# Shaping a nanobody against the UPF0102 protein BGO89_00735

Our starting design was a 124-residue nanobody that sat against a helix and the nearby loops of its target, the UPF0102 protein BGO89_00735 from the Bacteroidota/Chlorobiota group. Every structure and outcome here was a computer prediction, unchecked by experiment.

Target sequence: MSTDLGQRAEQRACDHLVRNGYEILDRNFRFARVGELDIVARHGDTIVFVEVRYRTYQSYGSPEASITRRKVERLRRTAGMWLSMRNVVDVPCRFDVIAVEMMTGNSGLRHLVDAFT

Starting nanobody: QVQLQESGGGLVQAGGSLRLSCAASGRTSSVAIYGWFRQAPGKEREFVATVGVRNGRPVYADFVKGRFTLSRDNAKNMVYLQMNSLKPEDTAVYYCGAFVPSGVTDWDKFEGYWGQGTQVTVSS

With each chain numbered sequentially, not by an antibody scheme, the site centred on target Met81, Ser84 and Met85. The binder's CDR1 laid Ala32 against Met85, and Ile33 against all three and target Phe31. CDR2 stretched from target Arg77 to Val88, while CDR3 met Phe31 and Met85. From the framework, Phe37 touched the target's own Ala32, and Phe47 its Val34 and Met81.

## CDR1, CDR2 and the target helix

The first variant put tyrosine in place of binder Ala32, isoleucine in place of Arg57 and arginine in place of Ser102. Predicted binding improved. In CDR2, Arg57 had only grazed the helix, whereas Ile57 settled against target Gly80 and Leu83, a natural surface for a nonpolar side chain. Position 32 traded target Met85 for Asn87, position 102 still had no steady partner, and binder Ile33 and Pro101 lost some contacts. No single change could be credited, and all three entered the working design.

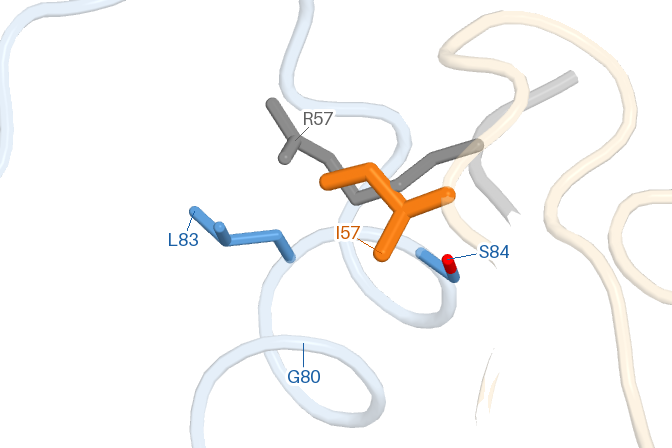
Isoleucine in place of Arg57 beside target Gly80, Leu83 and Ser84, with the old side chain gray, the new one orange and target residues blue. Here and below, any dashes link polar atoms that lie close in one sampled model; a bond that most other predictions lack is treated as absent in the text.

With valine in place of Ile33 in CDR1, modelled recognition of the target was better. Valine kept the contacts with target Ser84 and Met85, and neighbouring Tyr32 now reached Met85 too. Removing one carbon while keeping the branched shape may have let the loop sit more snugly. Val33 was carried forward.

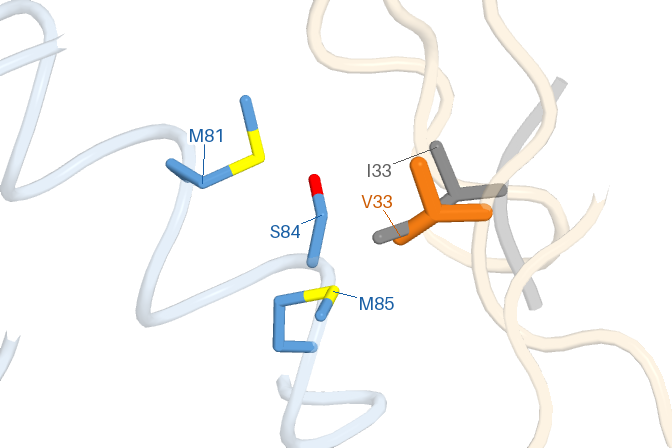
Valine in place of Ile33, with target Met81, Ser84 and Met85.

Under leucine in place of Val33, aspartate in place of Asn55 and glycine in place of Asp108, predicted affinity moved sharply downward. No reliable pose emerged, and the changes were dropped. Asp108 had merely brushed target Arg86, but Asn55 in CDR2 had hydrogen-bonded to target Ser84 and the backbone of Val88. Aspartate lacks that amide's hydrogen-bond donor, one possible cause, although leucine might equally have crowded the helix.

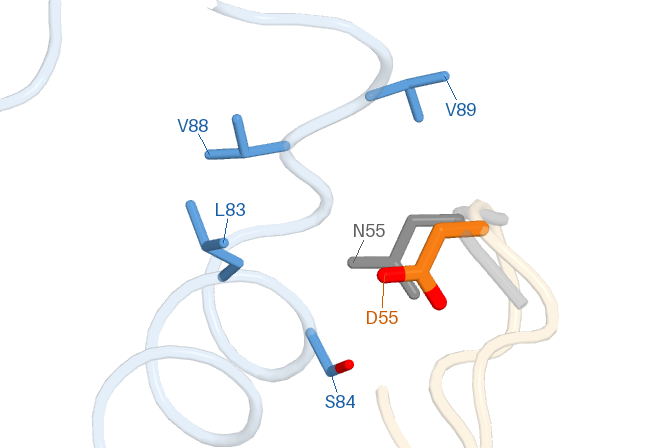
Aspartate in place of Asn55, laid onto the earlier pose, with target Ser84, Val88 and Val89.

For proline in place of Tyr32, the computed verdict was neutral. Proline kept target Met85 but gave up Asn87, and binder Ile57 lost touch with target Gly80. Apparently the aromatic ring was dispensable at this CDR1 position. The working design retained tyrosine.

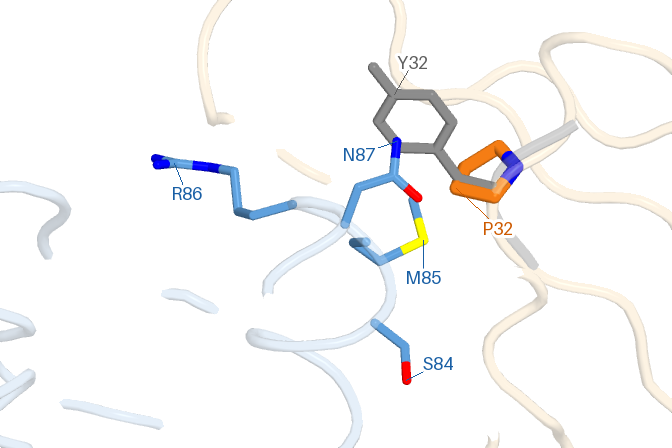
Proline in place of Tyr32, with target Ser84 through Asn87.

Next came valine in place of Tyr32, glutamate in place of Asn55 and glycine in place of Val59. The predicted interaction suffered badly, with no dependable placement, and the variant was set aside. Val59 had rested on target Arg77, Gly80 and Met81, and glycine offered no side chain to do so. Glutamate, longer and charged, may also have broken the hydrogen bonds of Asn55.

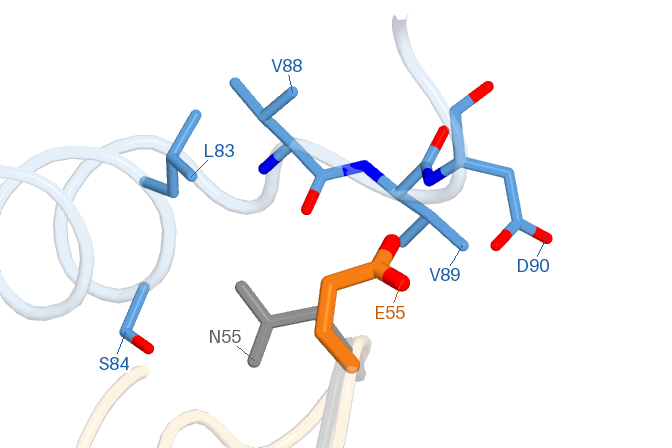
Glutamate in place of Asn55, laid onto the earlier pose, with target Ser84, Val88, Val89 and Asp90.

With serine in place of Val33 and threonine in place of Ile57, the modelled target was engaged far worse than by the working design. The pose became uncertain, and neither change was kept. Val33 had covered target Ser84 and Met85, and Ile57 had covered Gly80 and Leu83. Bringing hydroxyl groups to both spots plausibly weakened the nonpolar packing along the helix.

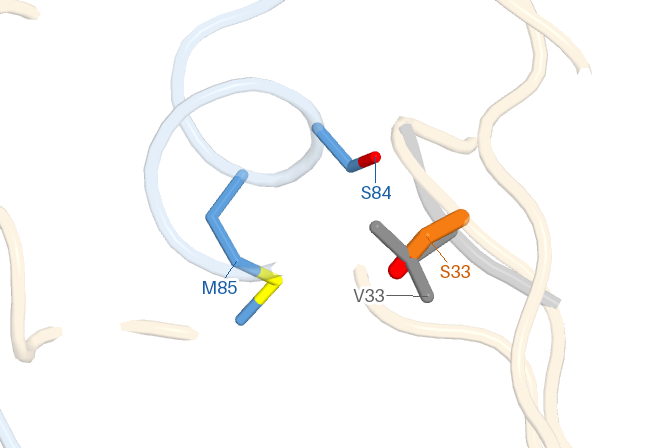
Serine in place of Val33, laid onto the earlier pose, with target Ser84 and Met85.

## CDR3 and its surroundings

Another variant carried tryptophan in place of Tyr32 and glutamine in place of Phe99. Predicted binding worsened. Tryptophan added target Arg86 to the contacts tyrosine had made, while Gln99 in CDR3 kept target Met85 but lost Phe31. Other contacts came and went across the framework and CDR2. Losing the pairing of two aromatic rings may have outweighed the additions, though neither change was tested alone. Both were discarded.

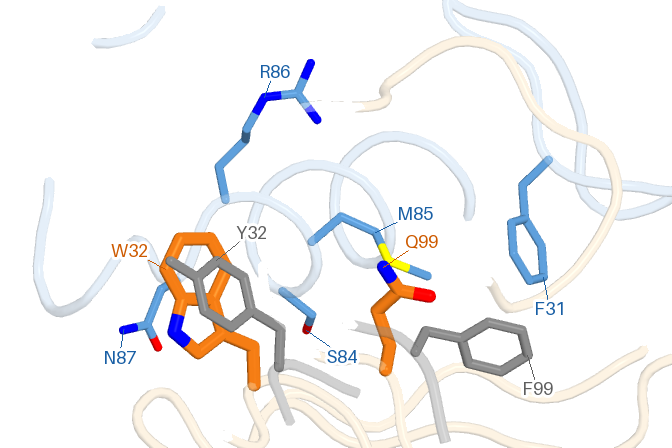
Tryptophan in place of Tyr32 and glutamine in place of Phe99, with target Phe31, Met85, Arg86 and Asn87.

In the variant with asparagine in place of Asp108, computed recognition was intact. The aspartate had scarcely reached target Arg86, and asparagine found no lasting partner, so this CDR3 charge probably contributed little. Asp108 stayed.

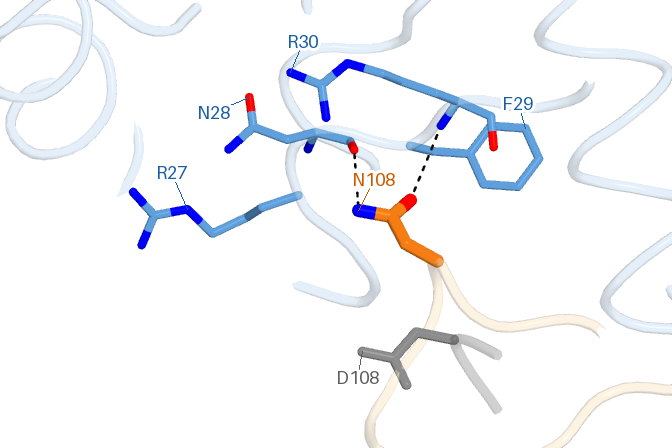
Asparagine in place of Asp108, with the old binder laid onto the new pose, near target Arg27 through Arg30.

Under valine in place of Gly52 and tyrosine in place of Phe110, expected affinity fell steeply. In CDR2, valine pressed on target Ser84, which glycine had only skimmed. In CDR3, tyrosine kept target Met85, added Phe31 and hydrogen-bonded to the backbone of Arg30. But the binder shifted: its Glu44 gained a salt bridge to target Arg74, while Tyr32, Val33 and Phe37 lost target Asn87, Ser84 and Ala32, respectively. Extra bulk at either position may have displaced it, and both changes were rejected.

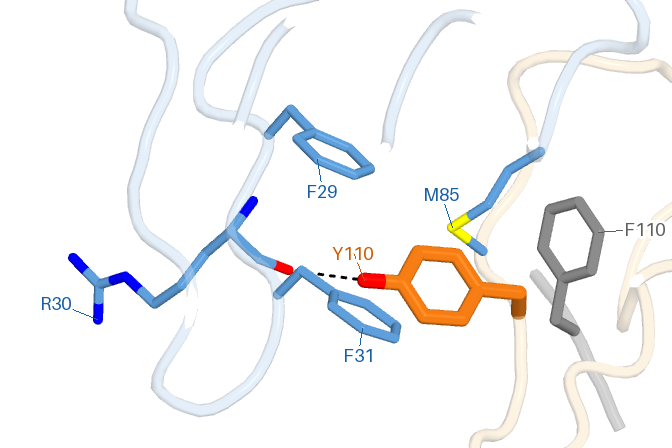
Tyrosine in place of Phe110, with target Arg30, Phe31 and Met85.

For threonine in place of Pro58 and glutamate in place of Trp107, the predicted verdict was a gain. Position 58 in CDR2 made no steady contact either way. Trp107 in CDR3 had lain against target Arg86 and made a backbone hydrogen bond to it, whereas glutamate hardly reached it. The contacts did not explain this result, although a freer CDR2 backbone or distant charge attraction was conceivable. Both changes joined the working design.

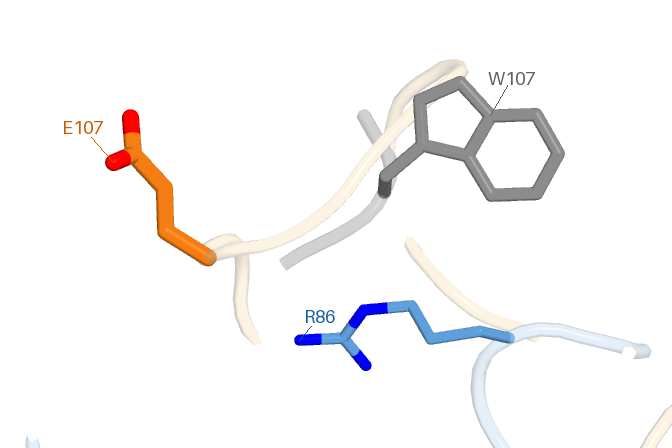
Glutamate in place of Trp107, with the old binder laid onto the new pose, beside target Arg86.

## Along the target from Gly80 to Val89

With phenylalanine in place of Val33 and threonine in place of Gly52, the modelled interaction suffered heavily. No trustworthy pose remained, and the variant was dropped. Both original residues had been small and close to target Ser84, so the larger pair probably lacked room against the helix.

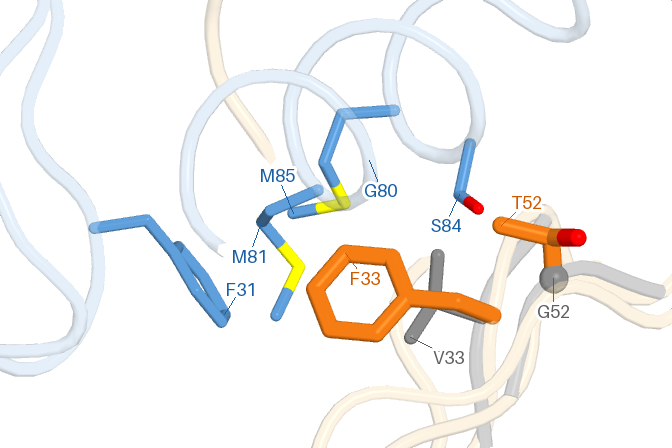
Phenylalanine in place of Val33 and threonine in place of Gly52, laid onto the earlier pose, with target Met81, Ser84 and Met85.

With asparagine in place of Ile57, the binder was predicted to engage its target far worse than the working design did. Asparagine hydrogen-bonded to the backbone of target Gly80, but the packing on Gly80 and Leu83 disappeared, as did that of binder Asn55 on Ser84. A polar bond apparently could not repay the lost nonpolar fit, and isoleucine stayed.

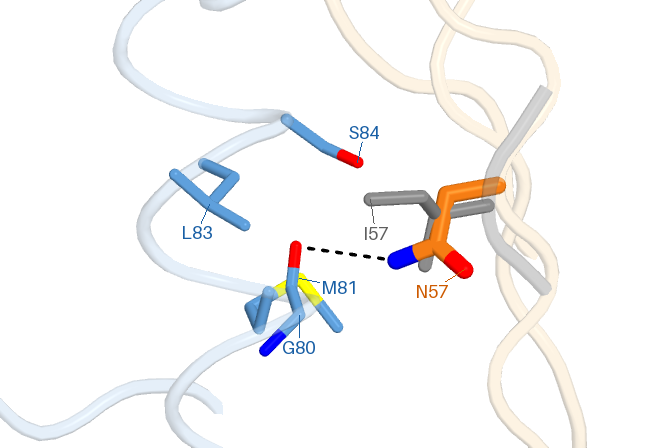
Asparagine in place of Ile57, with target Gly80, Leu83 and Ser84.

Tyrosine in place of Asp106 left predicted binding steady. This CDR3 position exchanged a glancing contact with target Arg86 for an equally faint one with Arg27, suggesting that it lay outside the core of the interface. The change was not adopted.

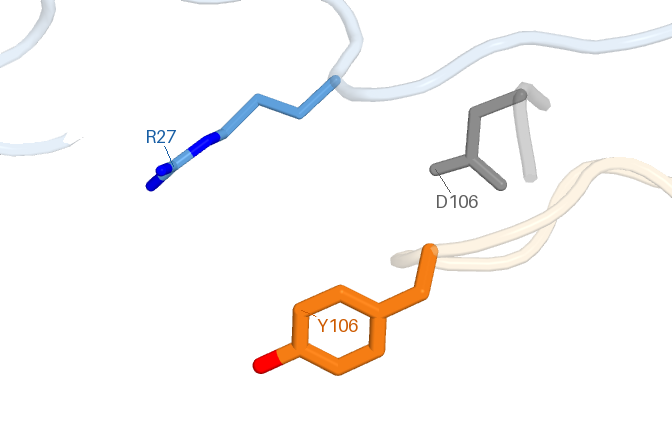
Tyrosine in place of Asp106, with the old binder laid onto the new pose, near target Arg27.

In the variant with phenylalanine in place of Ile57, modelled recognition was far poorer. The ring still met target Leu83 but no longer Gly80. Being nonpolar thus seemed insufficient: the branched isoleucine probably fitted the shallow surface over glycine in a way a broad, flat ring could not. Ile57 was retained.

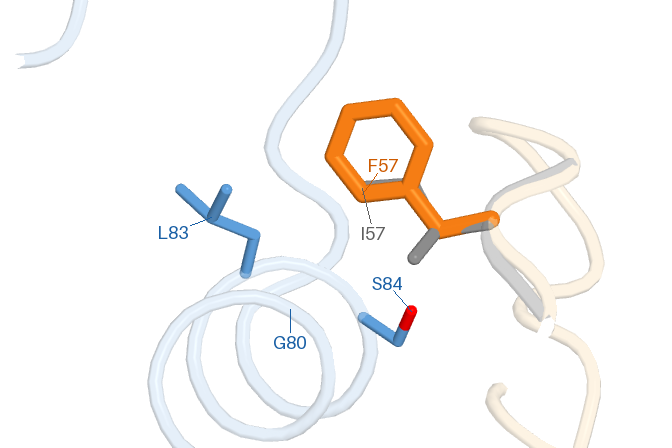
Phenylalanine in place of Ile57, with target Gly80, Leu83 and Ser84.

Under tryptophan in place of Asn55 and glutamine in place of Ile57, computed affinity dropped a long way. The binder could not be placed reliably, and the working design stood. The variant had removed both the small amide bonded to target Ser84 and Val88 and the hydrocarbon resting on Gly80 and Leu83, and either loss could have been responsible.

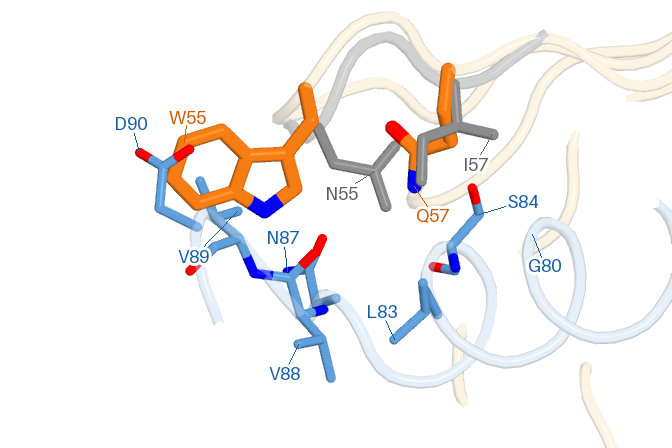
Tryptophan in place of Asn55 and glutamine in place of Ile57, laid onto the earlier pose, with target Gly80, Leu83, Ser84 and Val88.

## The interface as a whole

The best design overall differed from the start by Tyr32, Val33, Ile57, Thr58, Arg102 and Glu107. It was predicted to bind far better than the starting nanobody, through a confidently modelled interface.

Final nanobody: QVQLQESGGGLVQAGGSLRLSCAASGRTSSVYVYGWFRQAPGKEREFVATVGVRNGITVYADFVKGRFTLSRDNAKNMVYLQMNSLKPEDTAVYYCGAFVPRGVTDEDKFEGYWGQGTQVTVSS

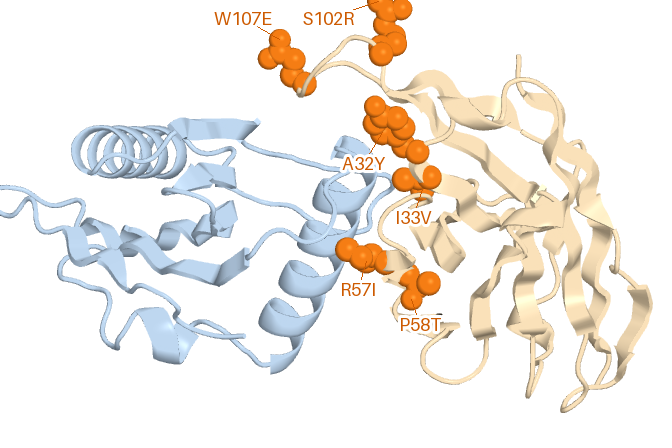
The final complex, with the target pale blue, the binder pale orange and the side chains that differ from the start as orange spheres.

So what did this target want? The predictions favored compact, branched, nonpolar side chains against its helix. The clearest evidence came from single changes: binder Val33 beat isoleucine on target Ser84 and Met85, and Ile57 far outdid asparagine and phenylalanine on Gly80 and Leu83.

Less directly, since they were only changed in company, the predictions favored keeping the binder's Asn55 as a small hydrogen-bonding amide, Gly52 as room beside target Ser84, Val59 as nonpolar cover for Arg77 and Met81, and Phe99 and Phe110 as aromatic partners for the Phe31 and Met85 patch. Binder Phe37, Phe47, Thr50 and Arg54 added packing, and Asp62 formed a salt bridge with target Arg77, but none of these was varied. Binder positions 32, 106 and 108 each tolerated the one replacement tried there alone.

The predictions disfavored polar or aromatic replacements for Ile57, along with combinations that enlarged positions 33 or 52, made 33 polar, or put charge or bulk at 55. Extra contacts did not make up for disturbing the modelled fit along the helix.